# Substitutions in a minibinder against a cyanobacterial putative anti-sigma regulatory factor

The target was a putative anti-sigma regulatory factor (serine/threonine protein kinase) from Cyanophyceae.

Target sequence: MQSDFLIRQSSLQVTSDLKALETVLAWLEQFNHPDLTQETWWQYQVMVAEGFTNAARHAHQHLPTTTPILLEVHLYTQAIEIRIWDQGLPFDLPGKLADLLQQQPLLDPLEQESGRGLLFLHRLSDELSYSPVEPQGNCLLLRKYLVTAPAPYS

Starting minibinder sequence: SEKLEMLAKEVIIVFDLYEQALKALGKNDDEENEELFEAVKKVFDKVLYEYLNEKEKEKEEKQ

Co-folded model of the target and the binder:
């Protein structure tokens, strides 16, 4: 049975400006590697992009754009974990997600509506949690498990 | 599946456009670049939605 070890960890702090997403995605490149499929890699990018957008546009909607967002990625041998801290008020994300899932068949993807990014995060992630942190704010945790690939023959 | 592979390729292409639109917005935050970004984001959301639905169908068929 393989043990799960930390391979790489990095943190980044940015402002709540949507343009900071370019910086976030450039920072994320350090976690790309040849063993990832293009599909897995863009899924990581989208998870981070939608997670950042949730913090910047939803959690900080009534806060200055200078309000910081902290991102952290932990790459383990069998999982990747993405953490995004915001400074917003407490929010019942599981309740909102449950509401959105009940409405799913009736939604037109081309129409504007809140919550679409949250549905994407739910479907891309194996685990998703959103918890209050001291003294204020929340941590969004996205976890995606990596199945150990068969060893290439030697 | 062949349909899922095609949708995955479309997501890759449109996400590249999304990143390009974001770069343009970072260089010049004018109304035209904001409109371009929002238009590309809408297309990306549609393609991603279709991909995720197709992926869920395949997951259910394997259970």
């Amino acid at each position: 049975m393989q043990s799960d070890f930390l391979i790489r960890q990095s943190s980044l702090q940015v402002t709540s400006d949507l343009k900071a997403l370019e910086t976030v995605l450039a920072w994320l490149e350090q976690f790309n590697h040849p063993d990832l499929t293009q599909e897995t890699w863009w899924q990581y990018q989208v998870m981070v992009a939608e997670g950042f957008t949730n913090a910047a546009r939803h959690a900080h909607q009534h806060l200055p754009t200078t309000t910081p967002i902290l991102l952290e990625v932990h790459l383990y041998t069998q999982a990747i974990e993405i953490r995004i801290w915001d400074q917003g008020l407490p929010f019942d994300l599981p309740g909102k997600l449950a509401d959105l899932l009940q409405q799913q068949p009736l939604l037109d993807p081309l129409e504007q509506e809140s919550g679409r990014g949250l549905l994407f995060l739910h479907r891309l992630s194996d685990e998703l949690s959103y918890s209050p942190v001291e003294p204020q704010g929340n941590c969004l945790l996205l976890r995606k498990y990596l199945v150990t690939a068969p060893a290439p023959y030697s | 599946s062949e349909k899922l592979e095609m949708l995955a390729k479309e997501v890759i292409i449109v996400f590249d456009l999304y990143e390009q639109a974001l770069k343009a917005l970072g260089k010049n935050d004018d109304e035209e670049n904001e409109e371009l970004f929002e238009a590309v984001k809408k297309v990306f959301d549609k393609v991603l939605y279709e991909y995720l639905n197709e992926k869920e169908k395949e997951k259910e068929e394997k259970q």

Every structure and binding outcome described here was predicted computationally, and none was measured.

## 1. Glu19Val

Glu19Val replaced a glutamate in binder helix 1 that only grazed target Leu25 and Gln45. The main finding was a weaker predicted interaction, so the starting design remained the baseline. The valine packed against target Leu25, a seemingly suitable nonpolar contact that did not explain the loss in this sequence background.

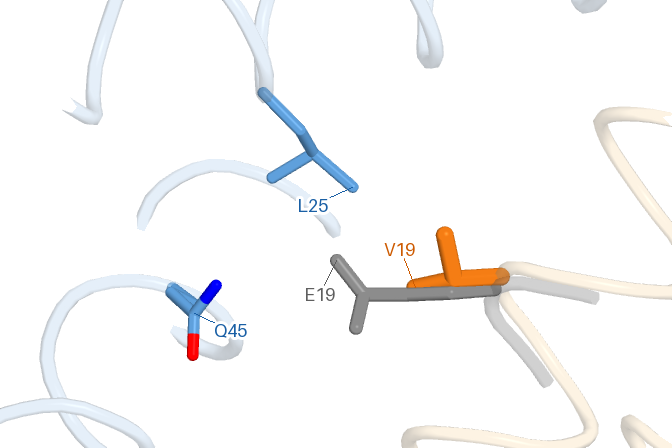
Glu19Val with target Leu25 and Gln45, showing the old side chain in gray, the new one in orange and target residues in blue. The close-ups each come from a single predicted structure, whose polar contacts are dashed; the text follows the consensus of the predictions, so the two can differ.

## 2. Asp29Glu/Tyr51Arg

This mutant altered the binder's loop residue Asp29, which formed a salt bridge with target Lys19, and its helix 2 residue Tyr51, which hydrogen-bonded to target Glu39 and Gln43 and lay against Glu39 and Trp42. According to the model, the pair probably lowered affinity sharply, and it was discarded. The binder could not be placed reliably on the target, so no new contacts could be assigned. Loss of the aromatic ring was a plausible cause, although the substitutions were not separated.

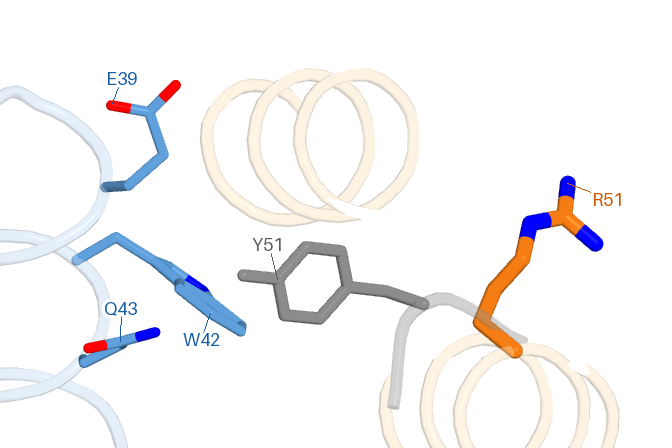
Tyr51Arg with target Glu39, Trp42 and Gln43.

## 3. Lys23Arg

Binder Lys23, in helix 1, rested against target Glu22. The Lys23Arg variant was about equal to the baseline in predicted binding and was not kept. Arginine made the same contact, while binder Tyr51 lost its packing against target Glu39. Either long, positive side chain appeared to suit this acidic neighbor.

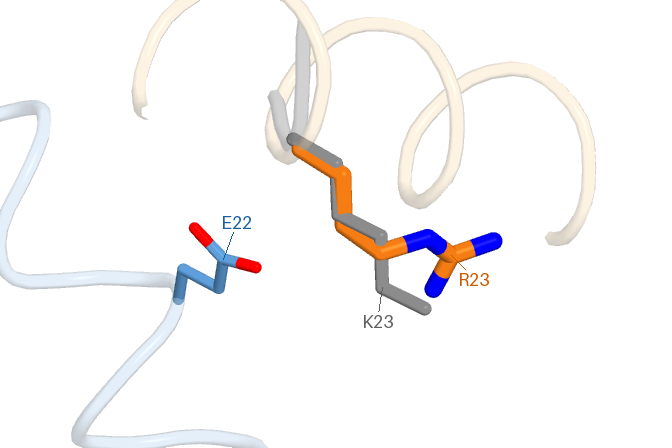
Lys23Arg beside target Glu22.

## 4. Lys41Met

Binder Lys41, in helix 2, formed a salt bridge with target Glu50. The expectation from modelling was that Lys41Met weakened binding, and lysine was retained. Methionine only brushed target Arg57, and binder Tyr51 lost its hydrogen bond to target Gln43. Because methionine is similar in length but neutral, the loss probably reflected the missing charge pair.

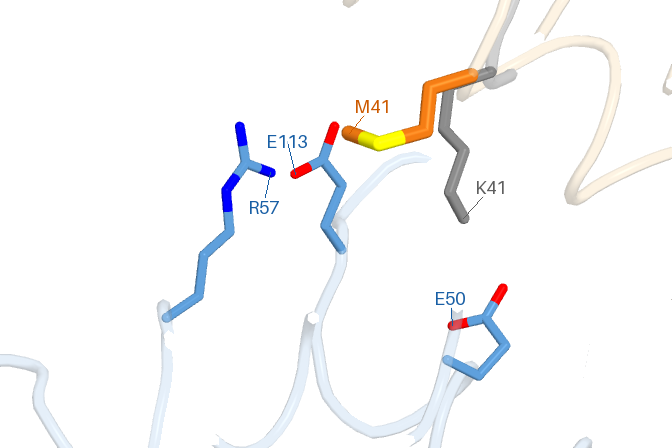
Lys41Met with target Glu50, Arg57 and Glu113.

## 5. Ala8Ser/Tyr49Glu

Binder Ala8, in helix 1, lightly touched target Trp42, while binder Tyr49, in helix 2, lay against target Pro109 and Phe120. Introduced together, Ala8Ser/Tyr49Glu produced a predicted gain in binding, and this mutant became the baseline.

The serine hydrogen-bonded to target Trp42, and the glutamate kept contact with Phe120 but not Pro109. Elsewhere, binder Phe15 reached target Leu25, while binder Lys55 lost its salt bridge with target Glu39 and approached the like-charged target Lys144. The new hydrogen bond and helix 1 packing may have outweighed these costs, but neither substitution could be credited alone.

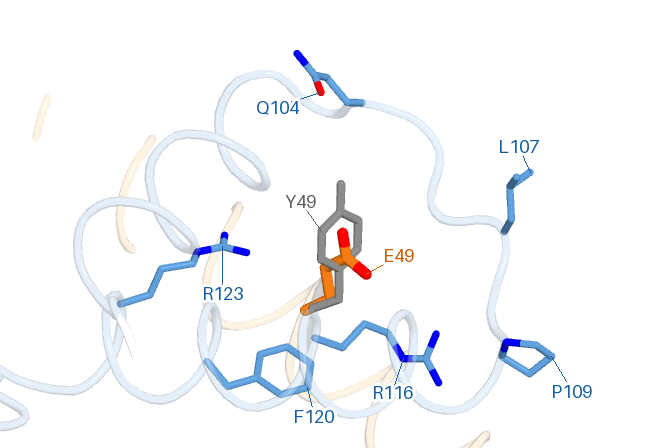
Tyr49Glu with target Gln104, Leu107, Pro109, Arg116, Phe120 and Arg123.

## 6. Lys62Leu

Binder Lys62, near the end of helix 2, had no persistent contact with the target. The central observation was that Lys62Leu left the predicted interaction essentially unchanged, and it was not adopted. Leucine found no stable partner either, suggesting that the position lay outside the interface.

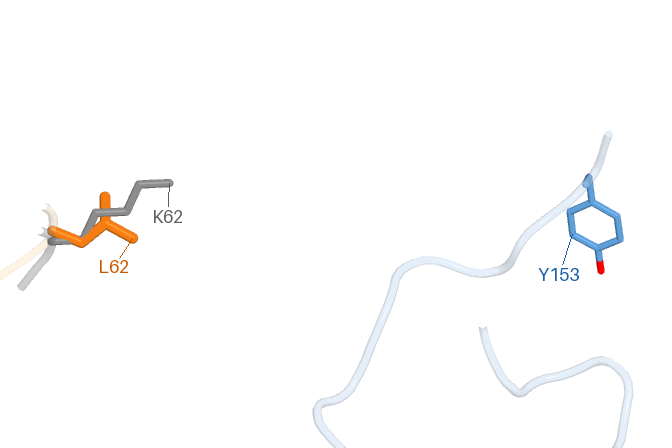
Lys62Leu shown with target Tyr153.

## 7. Ile12Leu/Lys62Tyr

Binder Ile12, in helix 1, packed against target Gln38 and Trp42, whereas binder Lys62 made no lasting contact. In the model, Ile12Leu/Lys62Tyr probably did not alter affinity, and the baseline stood. Leucine kept the same partners, as might be expected of an equally sized nonpolar residue, and tyrosine did not engage the target. Binder Ser8 gained a backbone hydrogen bond with target Trp42, while binder Glu49 lost its packing against target Phe120.

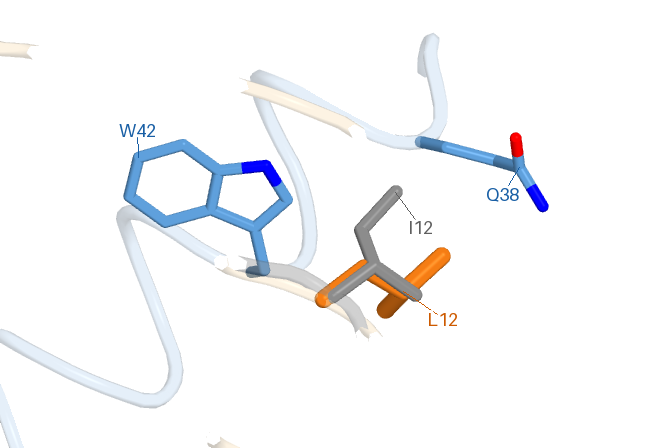
Ile12Leu with target Gln38 and Trp42.

## 8. Gly26Trp/Asp45Val

Binder Gly26, late in helix 1, grazed target Lys19. Binder Asp45, in helix 2, formed a salt bridge with target Arg116, touched Phe120 and sat near the like-charged Glu50. The Gly26Trp/Asp45Val variant was predicted to be a weaker binder than the baseline and was dropped.

Tryptophan lay against target Lys19, and valine against target Arg116 and Phe120. Binder Lys41 exchanged target Glu50 for Glu113 and came near the positive Arg57. The salt bridge from binder Glu38 to target Arg57 disappeared, as did the packing of binder Phe37 against target Leu18. Disturbed charge pairing, added bulk at position 26, or both could have been responsible.

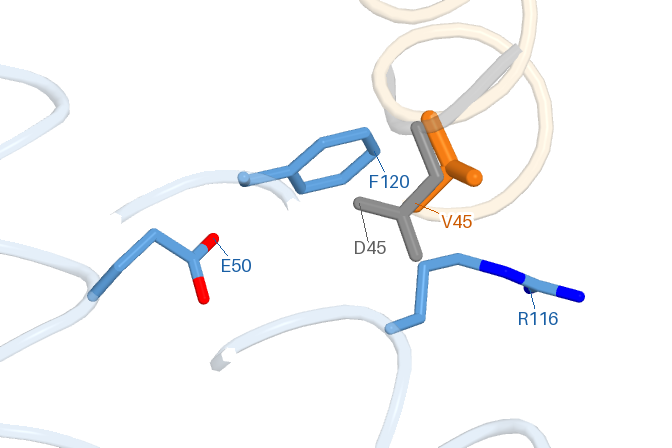
Asp45Val with target Glu50, Arg116 and Phe120.

## 9. Glu38Tyr/Tyr51Gln

Both substitutions lay in binder helix 2. Glu38 formed a salt bridge with target Arg57, close to the like-charged target Glu113, and Tyr51 engaged target Glu39, Trp42 and Gln43. The computed estimate was that Glu38Tyr/Tyr51Gln greatly weakened binding, and the pair was rejected. No dependable binding arrangement emerged. Glutamine can form hydrogen bonds but lacks a broad ring, which may have mattered, as may the loss of charge at position 38.

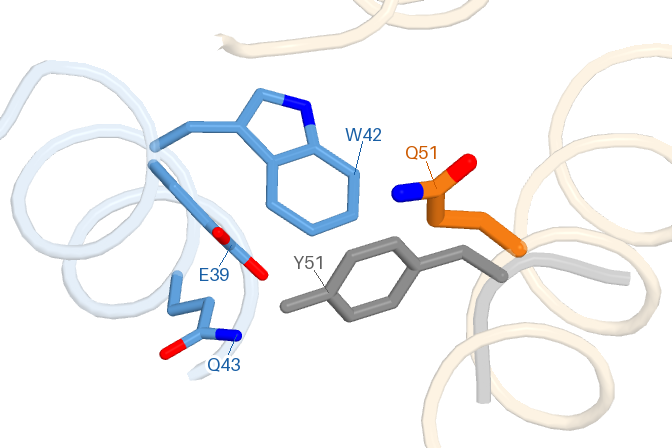
Tyr51Gln with target Glu39, Trp42 and Gln43.

## 10. Glu19Val

Glu19Val was now made in the baseline carrying Ala8Ser/Tyr49Glu, where binder Glu19 packed against target Leu25. The key result was a stronger predicted interaction, and the mutant became the new baseline.

Valine contacted target Leu21 and Leu25. Binder Tyr18 left target Leu21 and hydrogen-bonded to Glu50, while binder Ser8 and Phe15 gained packing against target Trp42 and Ala49, respectively. Binder Asp29 lost its salt bridge with target Lys19, and binder Phe37 its contact with target Leu18. Since the same substitution was unfavorable in mutant 1, hydrophobicity alone was not a sufficient explanation. The intervening substitutions may have seated helix 1 so that valine could also reach Leu21.

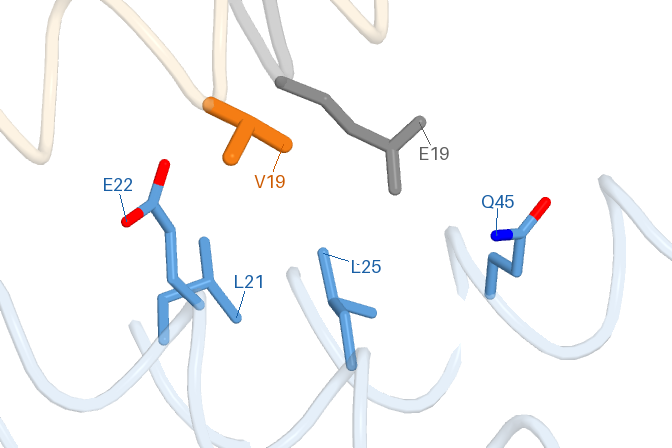
Glu19Val with target Leu21, Glu22, Leu25 and Gln45.

## 11. Tyr51Arg

Binder Tyr51 still hydrogen-bonded to target Glu39 and Gln43 and rested on Glu39 and Trp42. Introduced alone into the baseline, Tyr51Arg produced a loss in predicted binding and was not retained. Arginine kept the packing partners and formed a salt bridge with Glu39. However, binder Lys55 lost its own bridge to that residue, present again in this baseline, and binder Ser8 lost its hydrogen bond to target Trp42. A flexible, charged side chain apparently could not replace the ring.

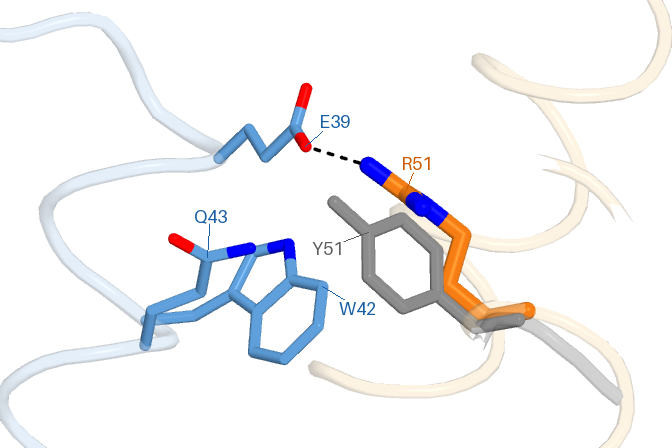
Tyr51Arg with target Glu39, Trp42 and Gln43.

## 12. Glu49Asp/Tyr51Leu

In binder helix 2, Glu49 touched target Phe120, and Tyr51 occupied the site formed by target Glu39, Trp42 and Gln43. The model indicated that Glu49Asp/Tyr51Leu probably lowered affinity by a wide margin, and the baseline was kept.

Aspartate stayed against target Phe120 and added a salt bridge with Arg123, whereas leucine reached only Trp42. Binder Ser8 lost its contacts with target Trp42, and binder Tyr18 its hydrogen bond to target Glu50. Leucine may have covered the tyrosine site too poorly, although a cost from the aspartate could not be excluded.

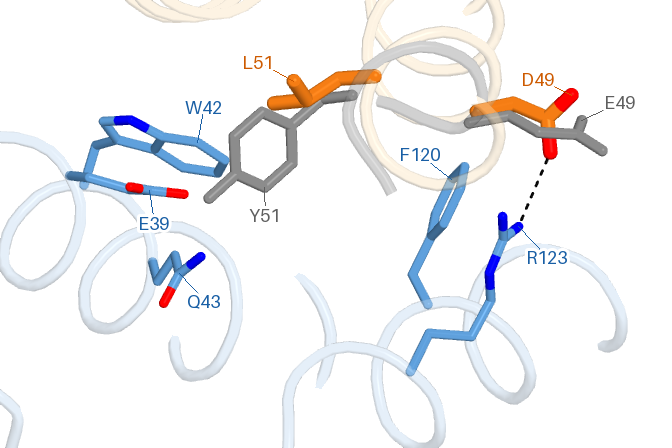
Tyr51Leu and Glu49Asp with target Glu39, Trp42, Gln43, Phe120 and Arg123.

## 13. Tyr51Phe

This substitution removed only the hydroxyl from binder Tyr51, a hydrogen-bond partner of target Glu39 and Gln43. The Tyr51Phe variant was essentially no different from the baseline in predicted binding, and tyrosine stayed. Phenylalanine gave up the hydrogen bonds but still packed against target Glu39 and Trp42. Together with the mutants carrying arginine, glutamine or leucine here, this suggested that the aromatic ring mattered more than the polar contacts.

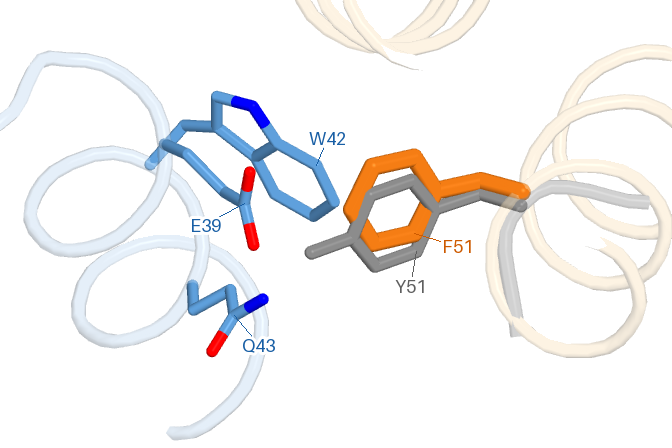
Tyr51Phe with target Glu39, Trp42 and Gln43.

## 14. Gln20Ser/Leu52Asn

Binder Gln20, in helix 1, skimmed target Glu22, while binder Leu52, in helix 2, nestled against target Phe120, Arg123 and Leu124. Gln20Ser/Leu52Asn was expected from the calculations to weaken binding severely and was discarded.

Serine had no stable target partner. Asparagine held only target Arg123, through packing and a backbone hydrogen bond. Binder Tyr18 lost a hydrogen bond to target Thr53, and binder Glu49 its contact with target Phe120. Placing a polar amide on a nonpolar patch seemed the likelier cause, though it was not tested alone.

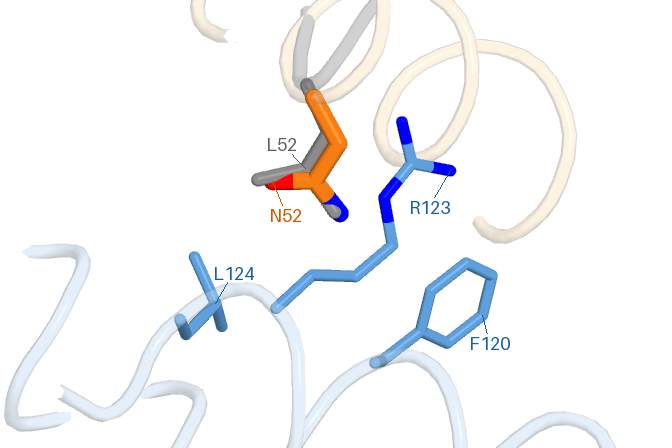
Leu52Asn with target Phe120, Arg123 and Leu124.

## 15. Phe15Ile/Leu52Ile

Binder Phe15, in helix 1, spanned target Leu25, Gln45, Val46 and Ala49, and binder Leu52 contacted target Phe120, Arg123 and Leu124. Placed in the baseline, Phe15Ile/Leu52Ile produced a predicted loss in binding and was not carried forward.

Binder Ile52 preserved the leucine's contacts, but Ile15 reached only target Trp42 and Val46. Binder Tyr18 lost its hydrogen bonds to target Glu50 and Thr53, although binder Leu48 gained contact with target Val46. The smaller side chain at position 15 may have underfilled its site, but an effect of the altered branching at position 52 remained possible.

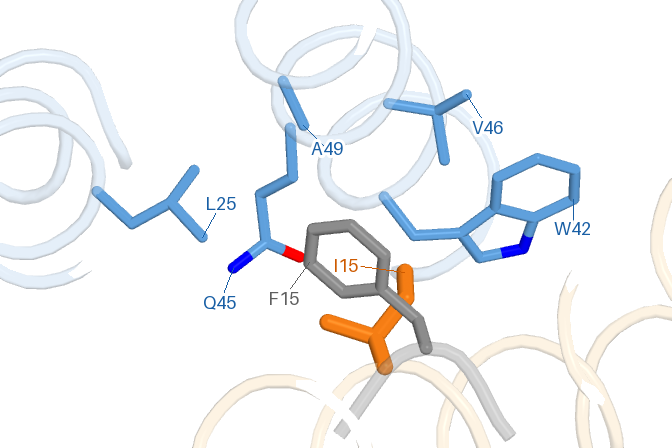
Phe15Ile with target Leu25, Trp42, Gln45, Val46 and Ala49.

## 16. Gly26Ala

Binder Gly26 made only glancing contact with target Asp17, Leu18 and Lys19. The point of note was that Gly26Ala weakened the predicted interaction, so glycine was kept. Alanine packed against target Lys19, but binder Tyr18 lost its contacts with target Glu50, and binder Leu25 no longer rested on target Leu18. Consistent with the tryptophan mutant, this helix end may have needed glycine's small size or backbone freedom.

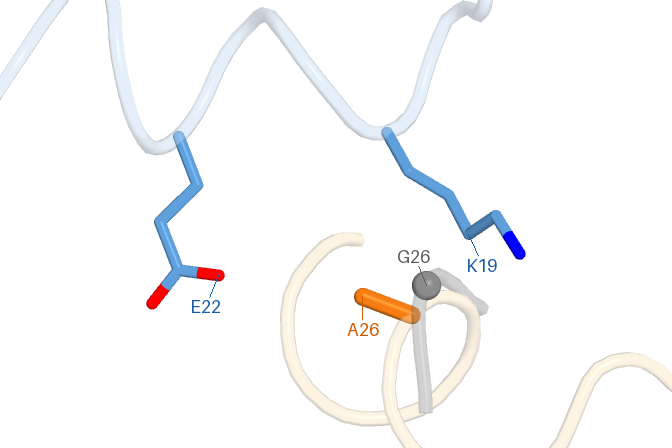
Gly26Ala with target Lys19 and Glu22, with the previous binder superimposed on the new pose.

## Final design and interface preferences

The best design was mutant 10, carrying Ala8Ser/Glu19Val/Tyr49Glu. It was predicted to bind far better than the starting design, and its interface was modelled with confidence.

Final sequence: SEKLEMLSKEVIIVFDLYVQALKALGKNDDEENEELFEAVKKVFDKVLEEYLNEKEKEKEEKQ

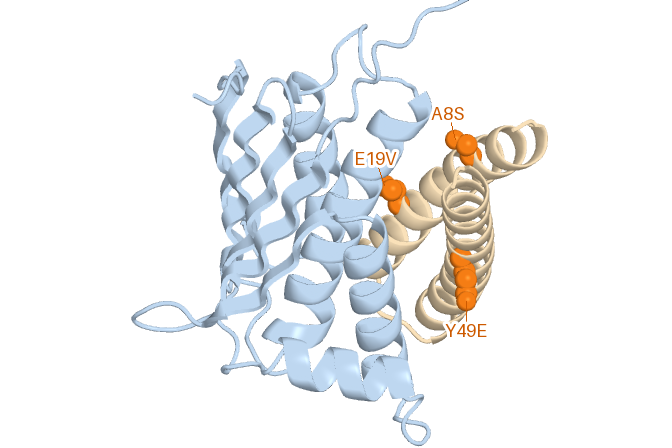
The final complex, with the target in pale blue, the binder in pale orange and side chains that differ from the start as orange spheres.

The predictions favored a largely nonpolar interface built from both binder helices. On helix 1, Ser8, Val11 and Ile12 (or leucine) met target Trp42, and the large Phe15 ring covered the patch around target Val46. Valine at position 19 suited target Leu21 and Leu25, but helped only once Ala8Ser/Tyr49Glu was present. On helix 2, the preference was for an aromatic ring at position 51, against target Glu39 and Trp42, and for leucine at position 52, against target Phe120 and Leu124.

Around this core, the favored design paired binder Lys41 and Tyr18 with target Glu50, binder Asp45 with target Arg116, and a basic residue at position 23 with target Glu22. The predictions disfavored mutants that removed the ring at binder position 15 or 51, neutralized position 41 or 45, made position 52 polar, or enlarged Gly26, although only positions 26, 41 and 51 among these were tested singly. New polar contacts did not rescue predicted binding in mutants that gave up core packing.